Mutations in a minibinder against an Enterobacterales helix-turn-helix protein

The starting design was an 83-residue helical minibinder that lay with its second helix across the target, a DNA-binding helix-turn-helix protein from Enterobacterales. All structures and outcomes here are computed predictions, untested by experiment.

Target sequence: MEKRLRQRDVFIRRLKEARQRLDISQAAVGIAAAVDPSVASTRFNRYEKGIHEPDMETAARIADVLSVPLPWLFTSDENLAELILNFASLSPDLQLHLLEASRQMISISSEDDA

Starting binder sequence: MLKKFIKRLKEELEKSVGLVKDLFKIVITKVSRGIRRDYKSALKEVKAGIEFLKEEAGDEAKKFIEILEELKEYVKEQIKKLQ

A model of the two together, with the target as the first chain:
Amino acid sequence: MEKRLRQRDVFIRRLKEARQRLDISQAAVGIAAAVDPSVASTRFNRYEKGIHEPDMETAARIADVLSVPLPWLFTSDENLAELILNFASLSPDLQLHLLEASRQMISISSEDDA
Amino acid sequence: MLKKFIKRLKEELEKSVGLVKDLFKIVITKVSRGIRRDYKSALKEVKAGIEFLKEEAGDEAKKFIEILEELKEYVKEQIKKLQ
């Protein structure tokens, strides 16, 4: 129960952060993310207030509208959140370079465990 | 050339207000991310943006959509050159 409440708080905070970074209204996000625009503006406001939780598909659409990776919305660790955003912003070639660098760092760390 | 298109889109955004301006911000952000990735991603985002704005913003987005249509043709041509 406590972990789920904390995760919900992270989600709410990240929604506000991403929307404010774009400087757009809750109504605009609701319209862009909704299949049915007739209720879109009030529904997104409820997600940001923590009154309702979206299902996985709705959360993915919202993430796409806000131009953030879906996992970023659930990431409380600031370093990991920054890494997620940076990775998503890189070209495919640079993504591969970053991934390979991380694999090399893991290999170095595993040797130290011996 | 891509910078020139983004500058023109931002100029139209600055002329807009309210909900329409917010919709333009969503589209510009997605198009910019597509451009950063590759031409095929850019084309996908430009096409999606045009369709979205025609449906949700109508005539208020006419000039912005015209710029997107020009950008679409430019990106199509760049993809063709790579083949």
């Amino acid at each position: 129960m406590e972990k789920r409440l904390r995760q919900r708080d992270v989600f709410i905070r990240r929604l506000k952060e991403a929307r404010q970074r774009l400087d757009i209204s809750q109504a605009a996000v609701g319209i862009a993310a909704a299949v049915d625009p007739s209720v879109a503006s009030t529904r997104f406001n409820r997600y940001e207030k923590g009154i309702h939780e979206p299902d996985m598909e709705t959360a993915a659409r919202i993430a796409d509208v806000l131009s953030v990776p879906l996992p970023w919305l659930f990431t409380s660790d600031e370093n990991l959140a920054e890494l997620i955003l940076n990775f998503a912003s890189l070209s495919p070639d640079l993504q591969l370079h970053l991934l390979e660098a991380s694999r090399q760092m893991i290999s170095i760390s595993s040797e130290d465990d011996a | 050339m891509l910078k020139k298109f983004i500058k023109r889109l931002k100029e139209e955004l600055e002329k807009s207000v309210g909900l329409v301006k917010d919709l333009f911000k969503i589209v510009i952000t997605k198009v910019s991310r597509g451009i950063r990735r590759d031409y095929k991603s850019a084309l996908k985002e430009v096409k999606a943006g045009i369709e979205f704005l025609k449906e949700e913003a109508g005539d208020e987005a006419k000039k912005f959509i015209e710029i997107l249509e020009e950008l679409k043709e430019y990106v199509k041509e760049q993809i063709k050159k790579l083949q």

Along helix 2, binder Leu19, Leu23 and Ile26 covered a hydrophobic patch formed by target Ile24, Ala28, Ile31 and Val65. Binder Asp22 hydrogen-bonded to target Ser25, while binder Lys25 and Lys30 formed salt bridges with target Asp23 and Asp64. Binder Thr29, Arg33 and Arg37 rested on target Leu22, Ser67 and Pro92, respectively. From helix 3, binder Phe52 and Glu56 reached target Ala32 and Ile31.

Trial 1. In prediction, Ile26→Trp with Lys30→Tyr seemed to hurt binding severely relative to the starting design. Binder Ile26 had packed against target Ile24, Ala28 and Val65, and Lys30 had paired with target Asp64. The variant could not be placed reliably, perhaps because tryptophan crowded the patch and tyrosine lacked the complementary charge.

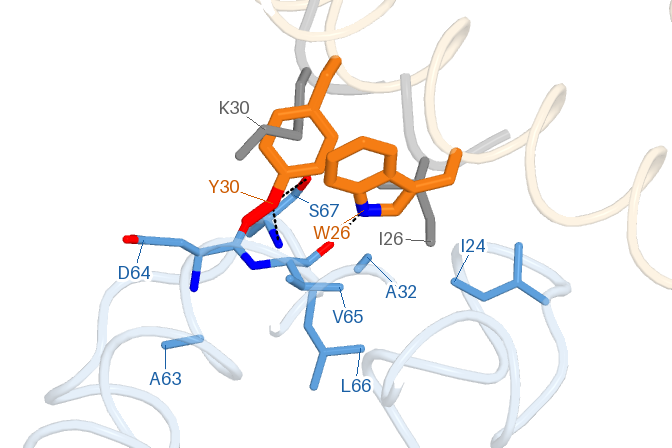
Ile26→Trp and Lys30→Tyr, with old side chains gray, new ones orange and target residues, including Ile24, Asp64 and Val65, blue. Only one of the repeated predictions is pictured each time, with dashes for its possible hydrogen bonds; the text follows the consensus of the predictions, so the two can differ.

Trial 2. The Asp22→Asn, Arg37→Met variant looked like a worse predicted binder than the running best. Asparagine kept the hydrogen bond to the backbone of target Ser25 but lost the one to its hydroxyl, which may prefer a charged acceptor. Methionine still met target Pro92, although binder Arg33 left target Ser67.

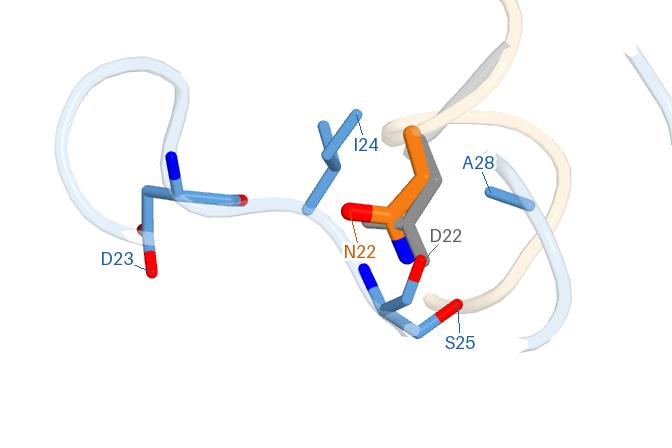
Asp22→Asn beside target Asp23, Ile24, Ser25 and Ala28.

Trial 3. The computed effect of Phe52→Leu, Glu55→Lys, Glu56→Asn and Leu82→Ala on binding was an improvement, and all four entered the running best. Binder Leu52 and Asn56 packed against target Ala32 and Ile31 as their predecessors had, while binder positions 55 and 82 made no lasting target contact before or after. The contacts therefore did not explain the gain.

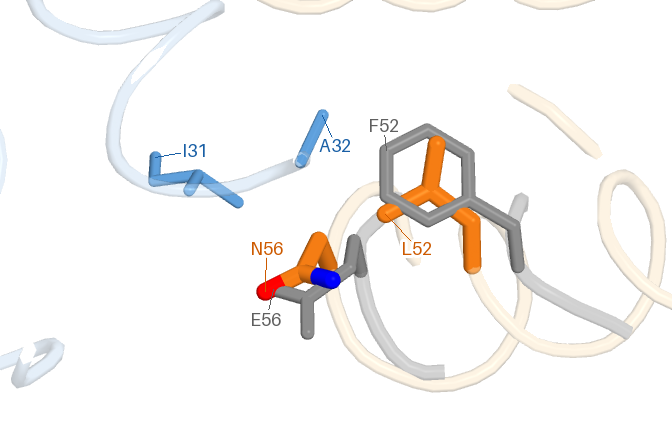
Phe52→Leu and Glu56→Asn beside target Ile31 and Ala32.

Trial 4. Leu23→Arg with Arg33→Ala seemed to weaken predicted binding greatly. Leucine had rested on target Ala28, whereas arginine only grazed target Ile31, and binder Leu19 and Asn56 both lost contact with that isoleucine. A charge probably suited this nonpolar surface poorly. Alanine also removed the hydrogen bonds that binder Arg33 made to target Ser67 and Ser89 in the running best.

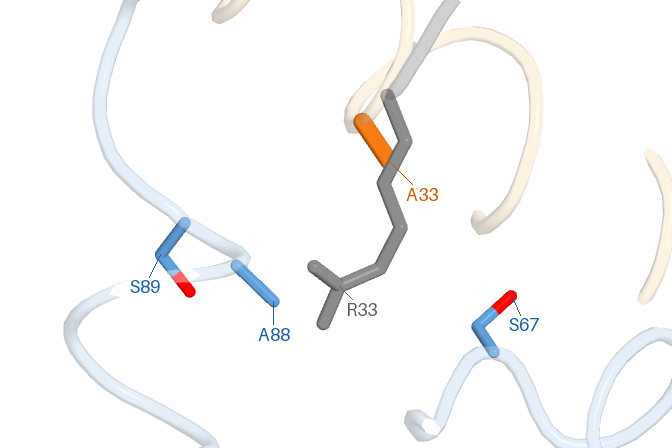
Arg33→Ala beside target Ser67, Ala88 and Ser89.

Trial 5. The variant with Asp22→Asn, Ile26→Phe, Arg37→Met and Leu52→Phe was predicted to bind far worse than the running best. It had no dependable position on the target. Neutralizing the partner of target Ser25 while adding bulk over target Ala28 and Ala32 may have disturbed several neighbouring contacts at once.

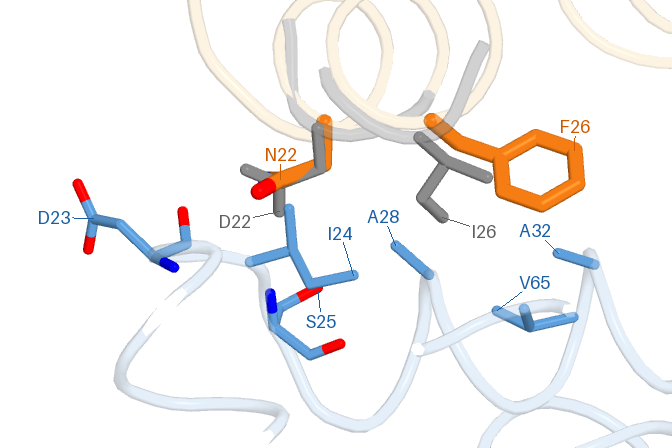
Asp22→Asn and Ile26→Phe near target Ile24, Ser25, Ala28 and Val65.

Trial 6. The modelled effect of Ile26→His and Arg37→Phe on binding was a large reduction. Histidine kept target Val65 and reached Ala32 but gave up Ile24 and Ala28, suggesting that a polar ring fitted the patch poorly. Added packing, by phenylalanine against target Ser91 and Pro92 and by binder Lys30 against target Asp64, did not compensate.

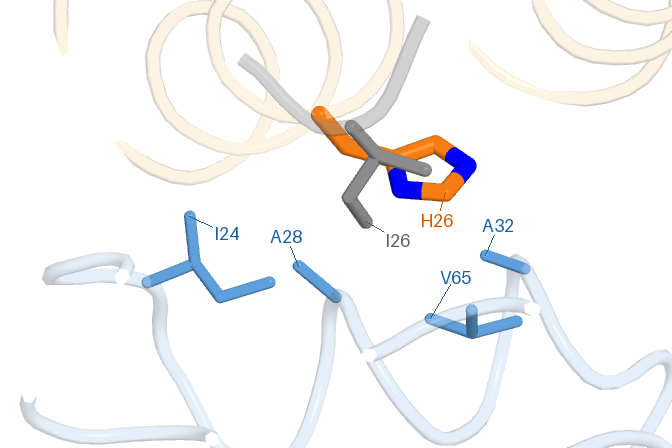
Ile26→His among target Ile24, Ala28, Ala32 and Val65.

Trial 7. Together, Lys25→Tyr, Arg36→Gln, Leu52→Val and Asn56→Leu appeared to hurt predicted binding badly. Tyrosine stayed against target Ile24 but lost the salt bridge and backbone hydrogen bond to target Asp23, and the shorter valine no longer reached target Ala32. Either loss could have mattered. Binder position 36 remained marginal, and Leu56 preserved the contact with target Ile31.

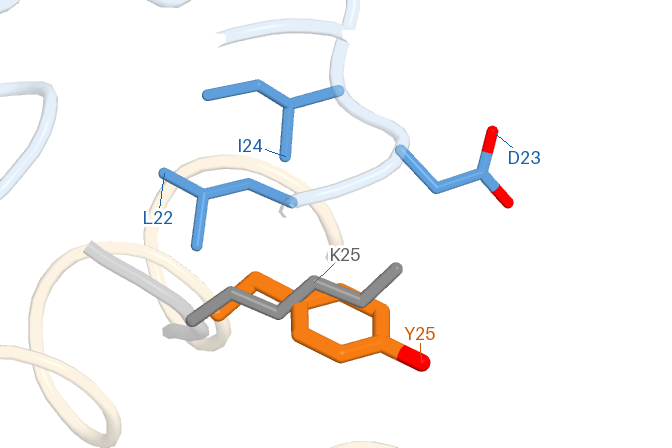
Lys25→Tyr beside target Leu22, Asp23 and Ile24.

Trial 8. The Lys25→Ser, Arg33→Gln, Arg36→Phe, Leu52→Ala variant looked, as modelled, like a much weaker binder than the running best. Serine lost the pairing with target Asp23 and alanine fell short of target Ala32, echoing the previous trial. Glutamine retained only the hydrogen bond to the backbone of target Ser67, while phenylalanine settled against target Ser89.

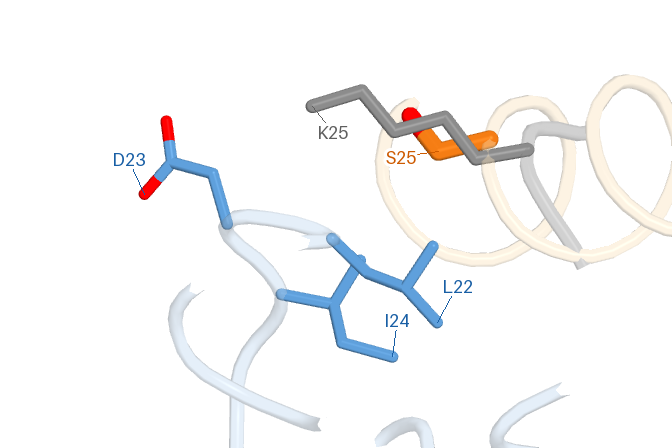
Lys25→Ser beside target Leu22, Asp23 and Ile24.

Trial 9. Judged against the running best, the effect of Leu23→Arg and Ile26→Arg was a steep fall in predicted binding. No trustworthy complex emerged. Both original side chains had covered target Ala28, so the likely difficulty was burying long, charged residues against the hydrophobic patch.

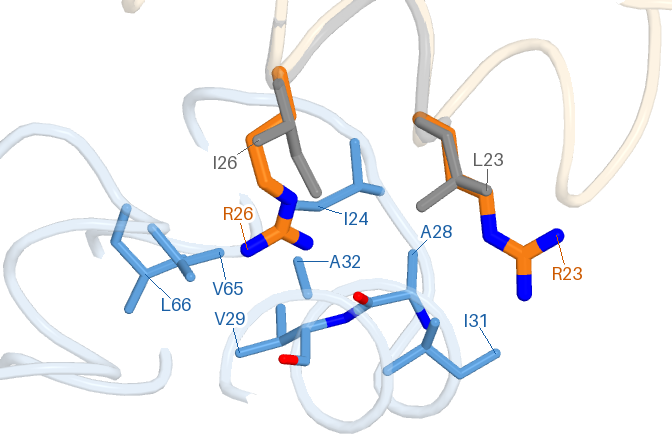
Ile26→Arg and Leu23→Arg, laid onto the earlier design's pose, near target Ile24, Ala28, Ile31 and Val65.

Trial 10. Lys25→His, Ile26→Phe, Arg36→Tyr and Leu52→Met seemed to hurt computed binding. Histidine kept the backbone hydrogen bond to target Asp23 without the salt bridge. Phenylalanine added target Ala32 to isoleucine's contacts, methionine shifted to target Ile31, and tyrosine made no steady contact. Despite some gains elsewhere, binder Asp22 lost its bond to the backbone of target Ser25 and binder Leu19 left target Ala28, suggesting that the helix had shifted.

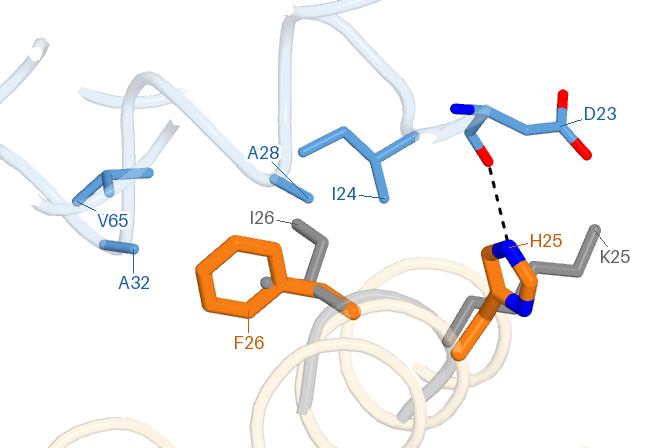
Ile26→Phe and Lys25→His near target Asp23, Ile24, Ala28 and Val65, with the earlier binder laid onto the variant's pose.

Trial 11. The Asp22→Leu, Arg36→Thr variant was expected to bind much more weakly than the running best. Its placement was uncertain. Binder Arg36 had only brushed target Ser89 and Ser91, so the likelier cause was leucine's inability to replace aspartate's hydrogen bonds to target Ser25.

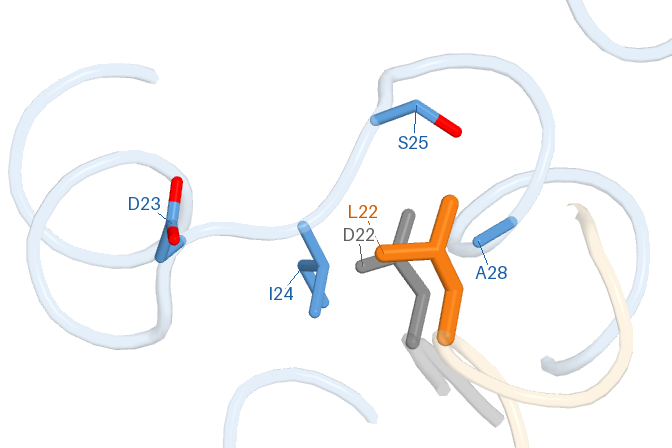
Asp22→Leu beside target Asp23, Ile24, Ser25 and Ala28.

Trial 12. The effect of Asp22→Thr and Leu52→Met on predicted binding was a large reduction. The binder found no well-defined position. Threonine can hydrogen-bond, but may have lacked the reach and charge to engage target Ser25 as aspartate had. Replacing the leucine against target Ala32 could also have contributed.

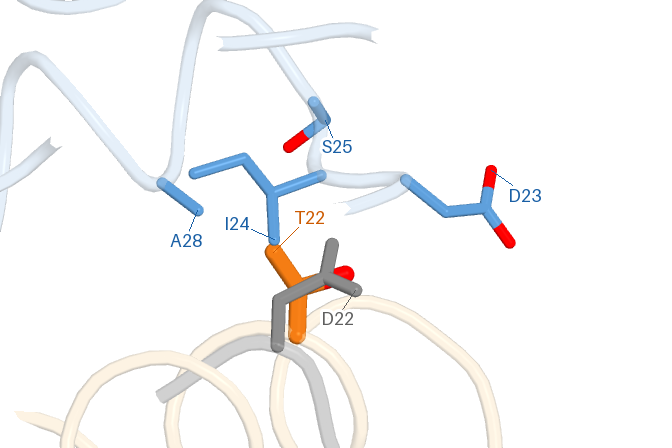
Asp22→Thr beside target Asp23, Ile24, Ser25 and Ala28.

Trial 13. Leu19→Phe, Leu23→Arg, Lys25→Arg and Leu52→Glu appeared to damage modelled binding severely. No reliable contacts could be read from the variant. Binder position 25 kept its positive charge, but the leucines covering target Ala28, Ile31 and Ala32 became bulkier or charged, plausibly spoiling the hydrophobic fit.

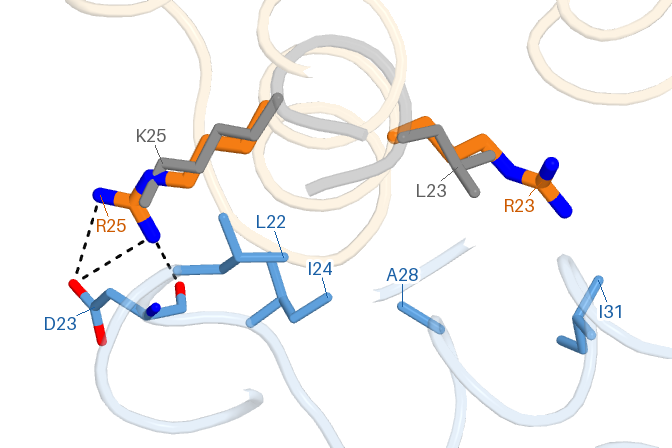
Lys25→Arg and Leu23→Arg near target Asp23, Ile24, Ala28 and Ile31.

Trial 14. The Arg33→Ile, Phe64→Val variant looked like a better predicted binder and became the running best. Isoleucine only skimmed target Ser67 and Ser89, giving up arginine's hydrogen bonds, and binder position 64, in helix 4, stayed off the interface. Binder Lys30 and Asp38 gained packing against target Asp64 and Pro92, possibly reflecting better seating. Binder Glu45 also no longer lay near the like-charged target Asp64, though the same relief had not rescued trials 7 and 8.

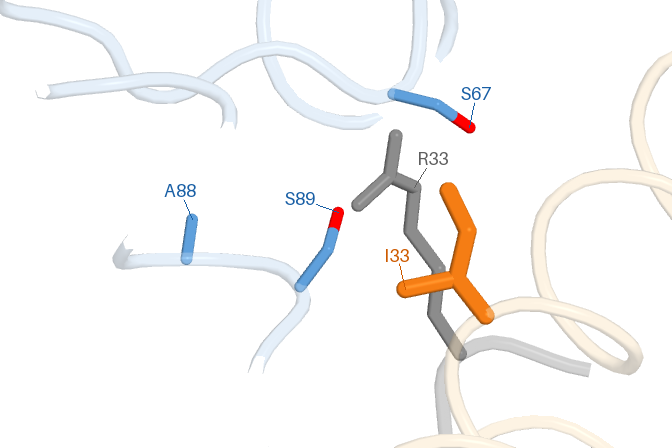
Arg33→Ile beside target Ser67, Ala88 and Ser89.

Trial 15. Against the new running best, Lys30→Asn with Arg37→Leu produced a large drop in computed binding. Asparagine hydrogen-bonded to target Ser67 and the Asp64 backbone but could not form lysine's salt bridge. Leucine exchanged arginine's hydrogen bond to the backbone of target Leu90 for glancing contacts, and binder Asp38 left target Pro92. The lost charge pair was a plausible contributor.

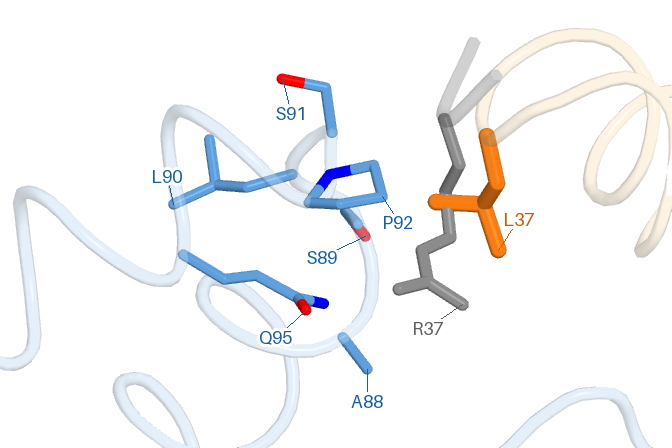
Arg37→Leu near target Ala88, Leu90 and Pro92.

Trial 16. Arg37→Tyr with Asn56→Arg seemed roughly neutral for predicted binding, and neither was kept. Tyrosine traded the bond to target Leu90 for packing against target Ser91 and Pro92 and a hydrogen bond to target Gln95. Arginine retained target Ile31, adding target Pro37 and a bond to the backbone of target Ala34, while binder Asp38 lost target Pro92. The broader contacts brought no evident advantage.

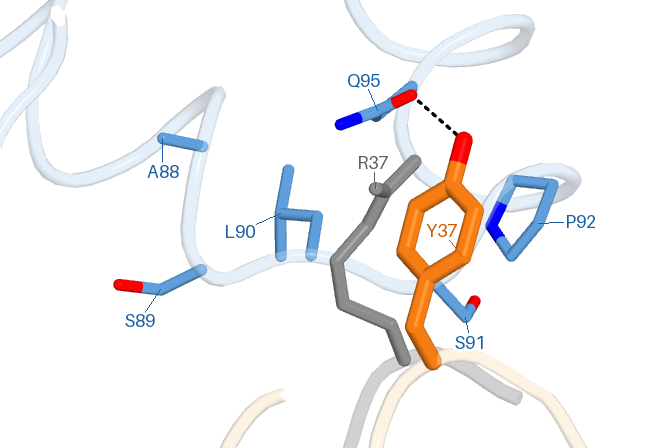
Arg37→Tyr near target Leu90, Ser91, Pro92 and Gln95.

Trial 17. The Leu23→His, Ile26→Ser, Arg37→Lys, Asp38→Met variant looked, in prediction, like a far poorer binder than the running best. It adopted no convincing bound arrangement. Histidine and serine probably left the patch around target Ala28 poorly covered, although the other mutations also altered the partners of target Leu90 and Pro92.

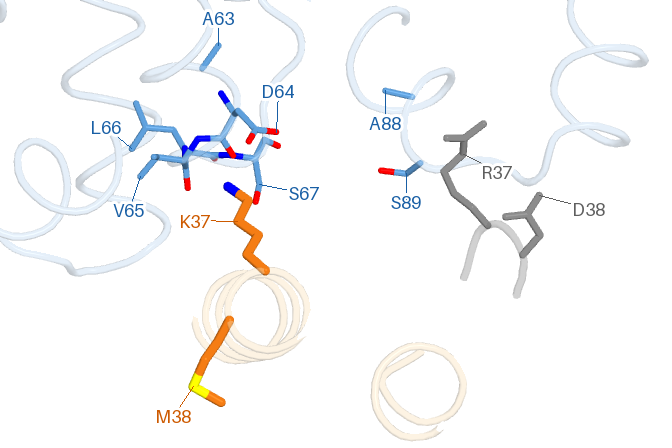
Arg37→Lys and Asp38→Met, laid onto the earlier design's pose, with target Asp64, Ser67, Ala88 and Ser89.

Trial 18. The predicted effect of Asp22→Ser, Lys30→Pro, Ile33→Met and Arg36→Ile on binding was a large reduction. The variant's position was unresolved. Binder Ile33 and Arg36 had been peripheral, but serine shortened the partner of target Ser25, and proline removed the charge facing target Asp64 and may have distorted helix 2.

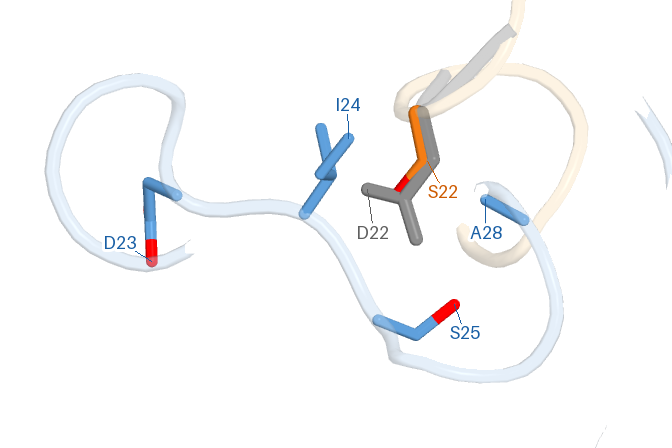
Asp22→Ser, laid onto the earlier design's pose, beside target Ile24, Ser25 and Ala28.

The best design overall came from trial 14 and was predicted to bind better than the start. It carried Arg33→Ile, Phe52→Leu, Glu55→Lys, Glu56→Asn, Phe64→Val and Leu82→Ala.

Final binder sequence: MLKKFIKRLKEELEKSVGLVKDLFKIVITKVSIGIRRDYKSALKEVKAGIELLKKNAGDEAKKVIEILEELKEYVKEQIKKAQ

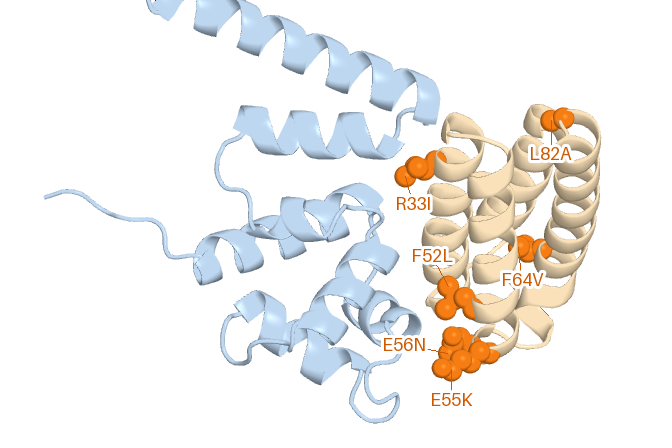
The final complex, with the target pale blue, the binder pale orange and side chains that differ from the start as orange spheres.

Because no mutation was tested alone, preferences at single positions remained inferences. The predictions favored aliphatic side chains over the target's hydrophobic patch: binder Ile26 against target Ile24, Ala28 and Val65, supported by leucines at binder positions 19, 23 and 52. Around this core, they favored aspartate at binder position 22 to hydrogen-bond with target Ser25, and lysines at 25 and 30 to pair with target Asp23 and Asp64.

The binder's edges appeared more permissive, accommodating isoleucine at 33, arginine or tyrosine at 37, and asparagine or arginine at 56. The predictions disfavored designs with aromatic or polar residues at 26, charges over the hydrophobic patch, side chains at 52 too short to reach target Ala32, or replacements for binder Asp22, Lys25 or Lys30, even when those designs gained contacts elsewhere.